# Editing a minibinder against a CHAP domain-containing protein

Target, a CHAP domain-containing protein from Enterobacteriaceae: MTWDKYAAIRHAHDRAYSNSHHKCELFVKEAIIAGGVDIHPTPSAKDMGNALIQSGFYEVYGEPVAGDVAVINAIPGHPDGHVCIYDGQKWISDFRQRSLYPGDSYRRAHPAFKLYRHY

Starting minibinder: MEEEFLRILEEYARREGETRVYEKFARGVRNDPEAREALREFLEMAKNGELDRELATDNVEQVDDWAFPGIYPSSPAFFAAMLEALRRFAQ

The site consists mostly of target loops, including Tyr17 to His22, His78 and Phe95 to Arg98, beside a helix running from Asp104 to Arg108. The binder meets it mainly with helices 3 and 4. All structures here are predicted, and every effect on binding is a computed judgment of the modelled interface, with nothing measured.

## Helix 4, the following loop and helix 3

The first trial is Pro69Trp, and predicted affinity is about the same. The binder's loop proline only grazes the target's Arg98, as does tryptophan, so the large ring finds no new surface to cover.

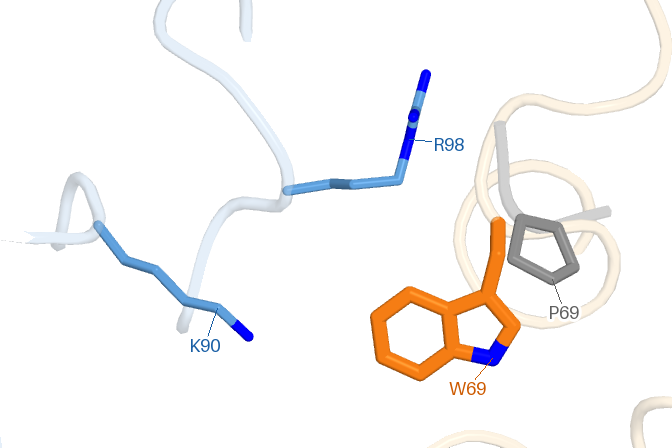
Pro69Trp near the target's Lys90 and Arg98, with the old side chain gray, the new one orange and target residues blue. These views use one predicted model apiece and draw its polar contacts as dashes; the text follows the consensus of the predictions, so the two can differ.

With Glu41Gln + Trp66Tyr, predicted binding is weaker. Glu41, on helix 3, lies against the target's Tyr17 and Ser18 and hydrogen bonds to Ser18 and Asn19. Trp66, on helix 4, rests on the target's Arg96 and Arg98. The variant has no reliable pose, and either the lost charge or the smaller ring could be responsible.

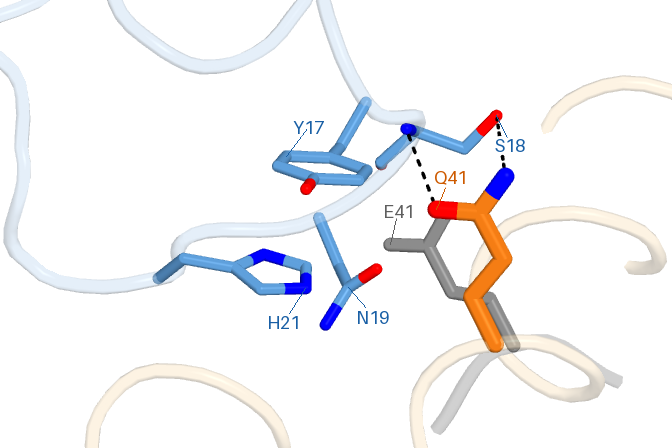
Glu41Gln beside the target's Tyr17, Ser18, Asn19 and His21.

Next comes Gln62Met, and predicted affinity falls. On helix 4, Gln62 hydrogen bonds to the backbone of the target's Ser20 and leans on Phe95. Methionine is similar in size but lacks the amide. Its placement is uncertain, though the result suggests that packing alone is insufficient here.

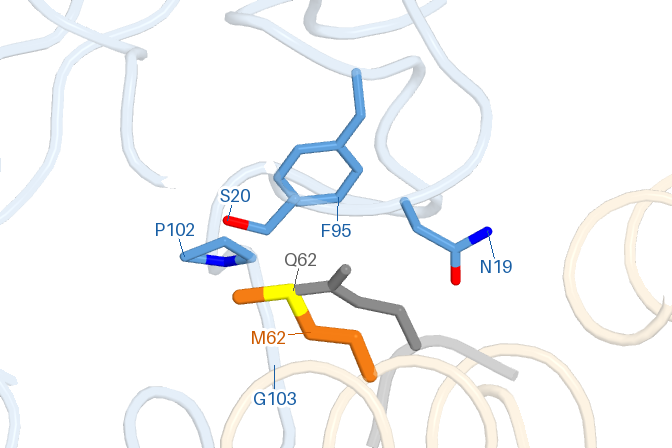
Gln62Met among the target's Asn19, Ser20, Phe95 and Pro102.

Glu41Gln + Asn59Ser makes the modelled interface deteriorate sharply. Asn59, on helix 4, sits against the target's Asn19 and hydrogen bonds to the Ser20 backbone, so both edits alter residues holding the same loop. Serine may be too short to reach, but no dependable pose emerges and the two effects cannot be separated.

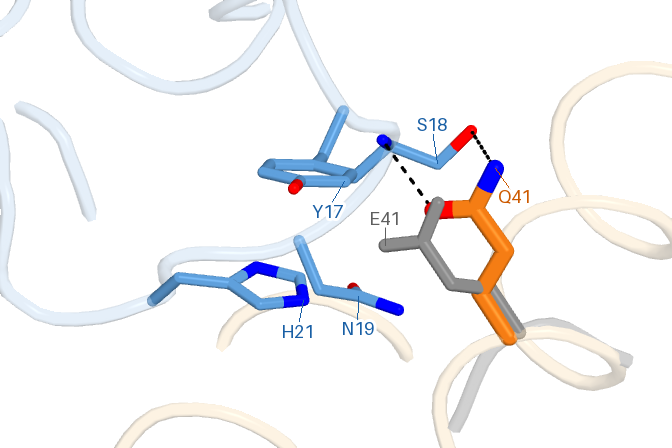
Glu41Gln with the target's Tyr17 to Asn19 and His21.

## Helix 3 and the loop after helix 4

With Glu34Trp + Phe42Leu, both on helix 3, predicted affinity rises. Glu34 has no consistent target contact, whereas Trp34 lies against the target's Arg96, a plausible pairing because aromatic rings stack well with arginine. Leu42, like the phenylalanine, only brushes the target's Asn19. Elsewhere, the binder's Trp66 gains contact with the target's Gln97, and Glu41 loses a hydrogen bond to Asn19. Neither edit is tested alone, so they share the credit, and both carry forward.

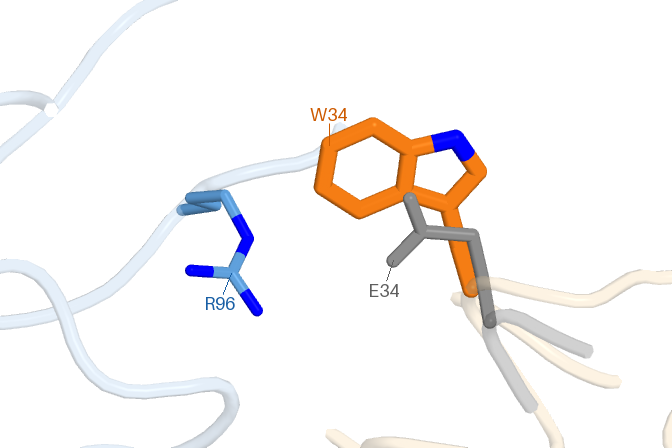
Glu34Trp next to the target's Arg96.

The loop edit Phe68Tyr gives weaker predicted binding than the best design so far. Neither ring makes steady contact with the target, and the binder's Pro73 gains contact with the target's Arg108. These contacts do not explain the decline.

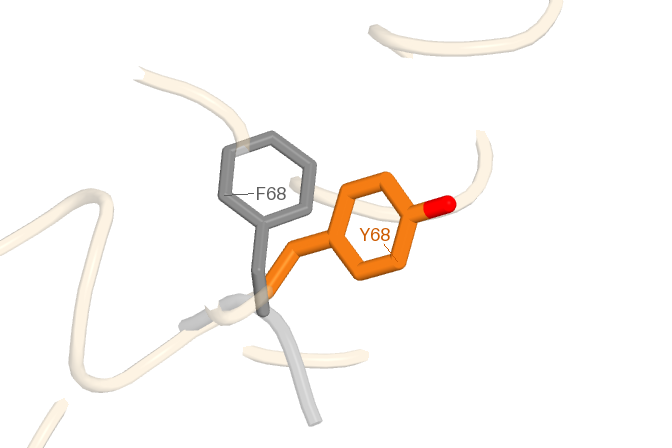
Phe68Tyr, with the old binder laid onto the new pose and no target residue close enough to draw.

## Facing the target's Tyr17 to His22 loop

For Asn59Leu, predicted affinity falls steeply. Leucine is roughly asparagine's size, but its side chain cannot hydrogen bond to the backbone of the target's Ser20. The variant cannot be placed with confidence. Together with the serine variant, it suggests that this position needs both the amide and its reach.

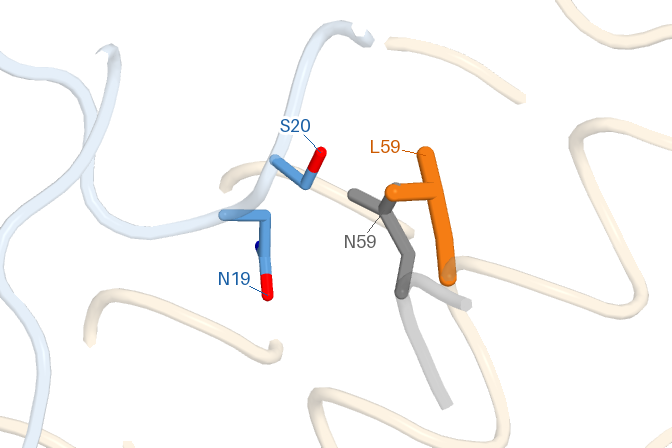
Asn59Leu beside the target's Asn19 and Ser20.

The next trial is Gln62Asn, and predicted binding is much stronger. Shortening the side chain by one carbon changes its partners: it gives up the target's Ser20 and hydrogen bonds to Asn19 and the Ser18 backbone, while staying against Phe95. The binder's Asn59 now packs against the target's Ser20, and Asp58 against His78. The shorter amide probably fits the loop better and lets its neighbours settle closer. Asn62 joins the best design so far.

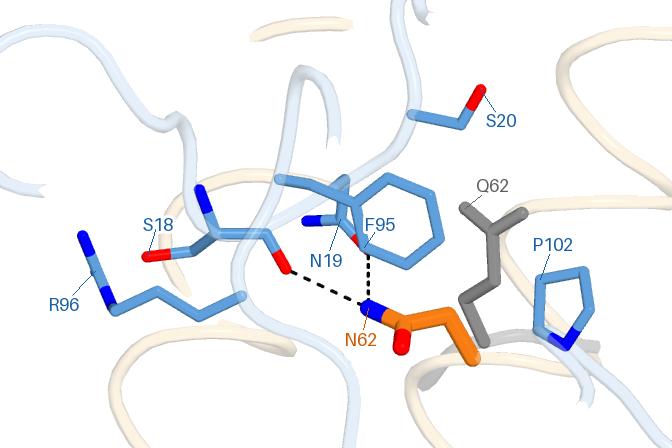
Gln62Asn among the target's Ser18, Asn19, Ser20 and Phe95.

With Leu55Arg, the modelled interface deteriorates. Leu55, on helix 4, covers the target's Ser20, His21 and His22, while arginine keeps only His22. A compact hydrophobic side chain seems to fill this spot better than a long charged one.

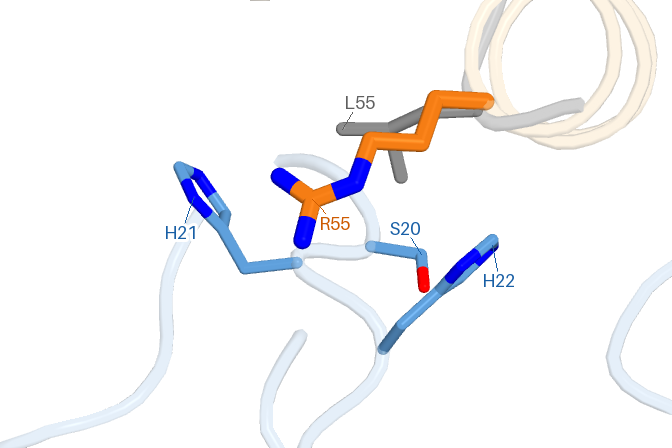
Leu55Arg against the target's Ser20, His21 and His22.

Glu41Ile brings a large fall in predicted affinity. In the best design so far, Glu41 hydrogen bonds to the target's Asn19 and to the backbone of Ser18 and Asn19. Isoleucine's side chain can make none of these bonds, and the variant has no trustworthy pose. Both glutamine-containing variants also declined, consistent with a preference for the carboxylate, although each carried a second edit.

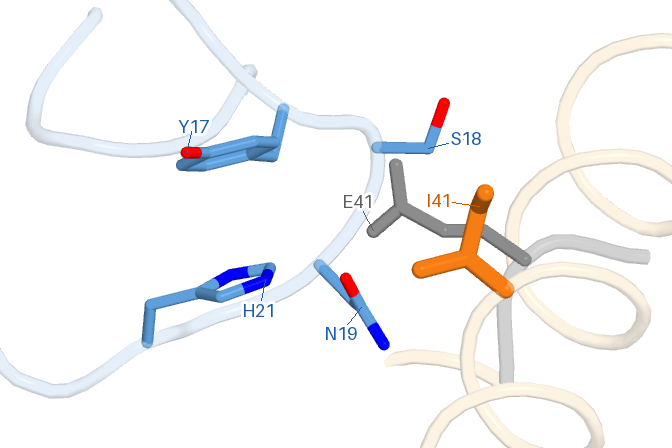
Glu41Ile facing the target's Tyr17, Ser18, Asn19 and His21.

## Helix 5 and the faces of helices 3 and 4

Arg87Lys leaves predicted binding essentially unchanged. Neither residue at this helix 5 position keeps contact with the target, and the edit preserves the positive charge. Arg87 stays.

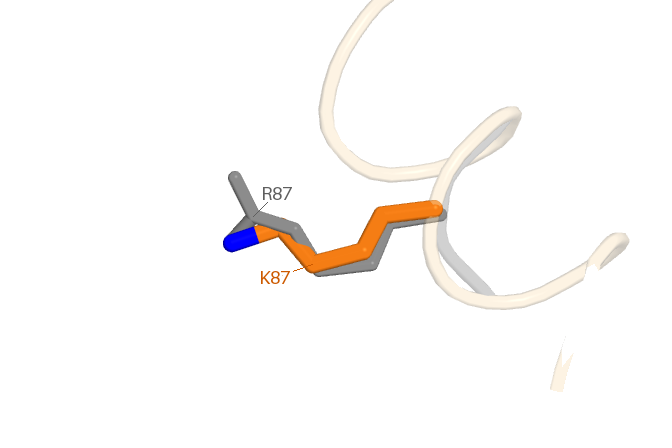
Arg87Lys, with no target residue near enough to draw.

After Asn62Glu, predicted binding is far weaker. Glutamate trades the hydrogen bonds with the target's Ser18 and Asn19 for the Ser20 backbone bond that glutamine made, still touching Phe95. The binder's Asn59 also loses its packing against the target's Ser20. Glutamine, methionine and glutamate are all longer than asparagine and all fare worse, which points to a short, neutral amide as the best fit.

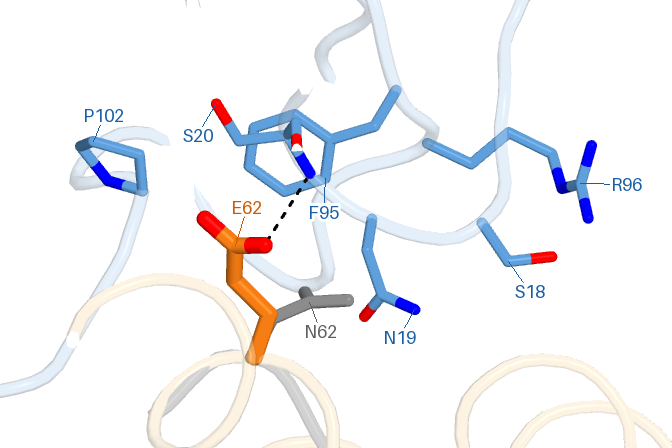
Asn62Glu among the target's Ser18, Asn19, Ser20 and Phe95.

With Glu37Lys, predicted affinity holds roughly level. Glu37, on helix 3, only skims the target's Ser18 and Arg96, and lysine skims just Ser18. The contact is probably too marginal for a charge reversal to matter, and the edit is not kept.

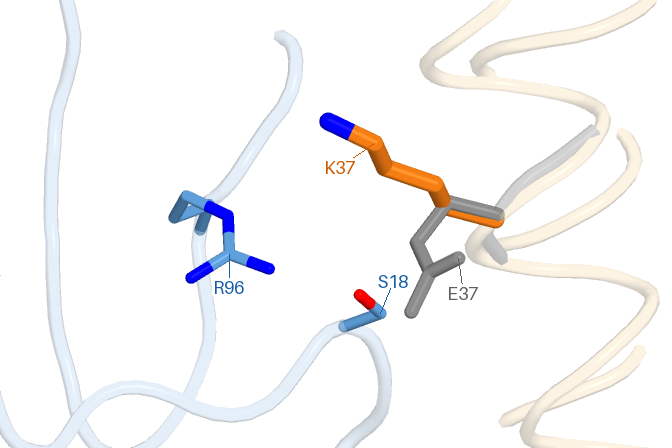
Glu37Lys near the target's Ser18 and Arg96.

## Around the target's His22, His78 and Pro102

For Asp58Gln, the modelled interface improves. Asp58, on helix 4, hydrogen bonds to the target's His22 and His78, whereas the longer glutamine bonds to the backbone of Pro102. Its amide can donate a hydrogen bond to a backbone carbonyl, which a charged aspartate cannot. The histidines still have partners: the binder's Asp52 now packs against and bonds to the target's His22, and Glu41 gains a bond to His21. The benefit may come from this whole rearrangement, and Gln58 carries forward.

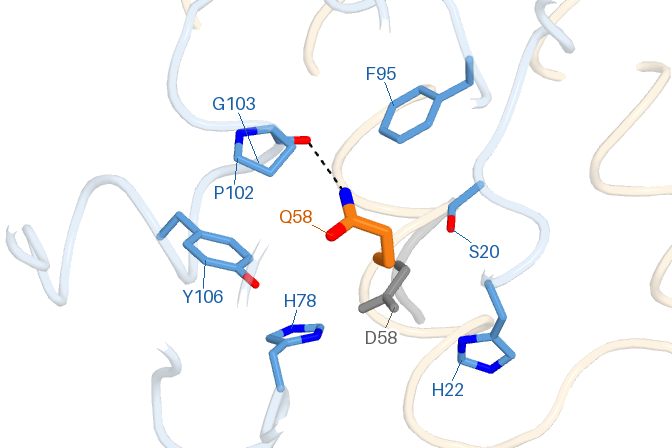
Asp58Gln among the target's His22, His78, Phe95 and Pro102.

Asp52Asn + Glu54Ala makes predicted affinity fall sharply. Besides the loop residue Asp52 holding the target's His22, Glu54 on helix 4 lies against His22 and His78 and hydrogen bonds to His78. The edits remove both negative charges and truncate one side chain, leaving no settled pose. Acids probably suit these histidines, but the contribution of each edit is unknown.

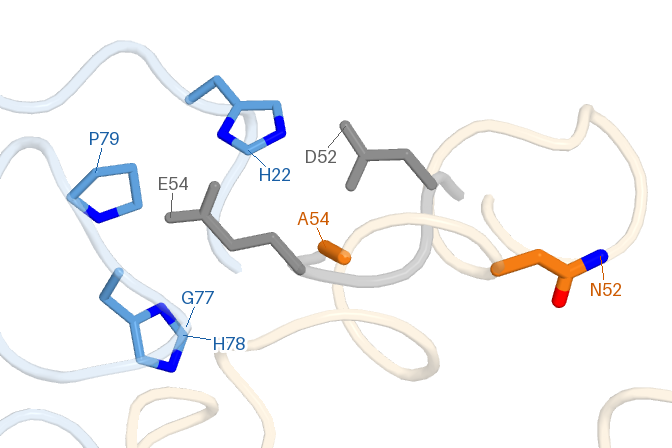
Asp52Asn + Glu54Ala laid onto the earlier design's pose, by the target's His22, Gly77, His78 and Pro79.

With Glu54Gln + Tyr72Phe, predicted binding is much weaker. Glutamine keeps Glu54's length but removes its charge beside the target's His22 and His78. Phenylalanine removes the hydroxyl from loop residue Tyr72, which by now only grazes the target's Asp104 and Arg107. Glu54's closer involvement makes it the likelier cause, but the pose is unreliable and neither edit is isolated.

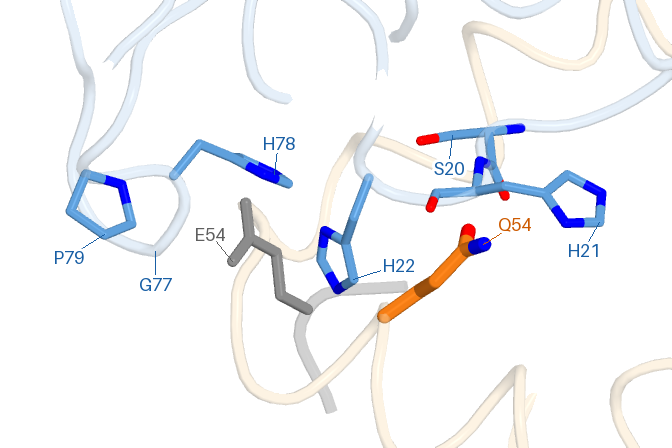
Glu54Gln laid onto the earlier design's pose, near the target's His21, His22 and His78.

Gln58Met causes the modelled interface to deteriorate badly. Methionine has similar reach but cannot reproduce the amide's hydrogen bond to the target's Pro102 backbone, and its pose is uncertain. Aspartate and glutamine each find polar partners here, so length without hydrogen bonding appears to be insufficient.

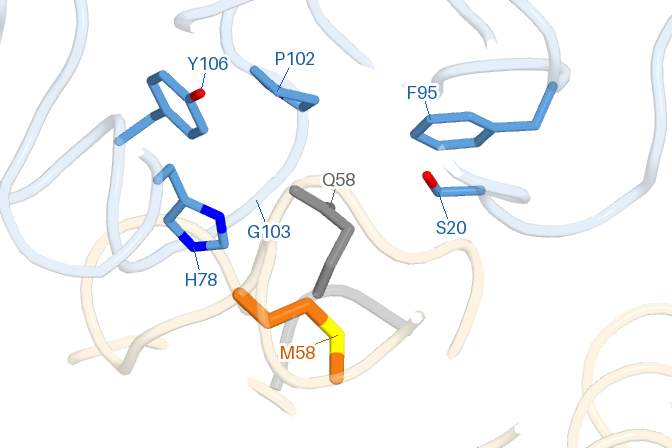
Gln58Met laid onto the earlier design's pose, near the target's His78, Phe95 and Pro102.

## The whole interface

The best design overall carries Glu34Trp + Phe42Leu + Asp58Gln + Gln62Asn. Its predicted binding is much stronger than the starting design's, and its interface is modelled with confidence.

Final sequence: MEEEFLRILEEYARREGETRVYEKFARGVRNDPWAREALRELLEMAKNGELDRELATQNVENVDDWAFPGIYPSSPAFFAAMLEALRRFAQ

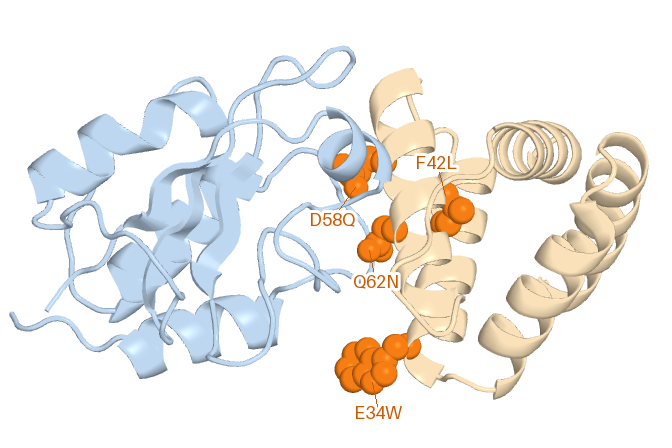
The final complex, with the target pale blue, the binder pale orange and side chains that differ from the start as orange spheres.

The predictions favor polar side chains of well-matched length along the target's Ser18 to Ser20: glutamate at binder position 41 and asparagine at 59 and 62. They favor glutamine at 58 to reach the target's Pro102 backbone, and leucine at 55 to cover Ser20 to His22.

Acids at binder positions 52 and 54, facing the target's histidines, also appear useful, as do tryptophans at 34 and 66 near its Arg96 to Arg98, though that evidence comes from paired edits. The binder's Glu61 and Asp65 hydrogen bond to the target's Ser105 and form a salt bridge with Arg107, respectively, but neither is varied.

The edits to avoid are hydrophobic replacements at binder positions 41, 58, 59 and 62, longer side chains at 62, arginine at 55 and tyrosine at 68. Those tried at the peripheral positions 37, 69 and 87 make little predicted difference.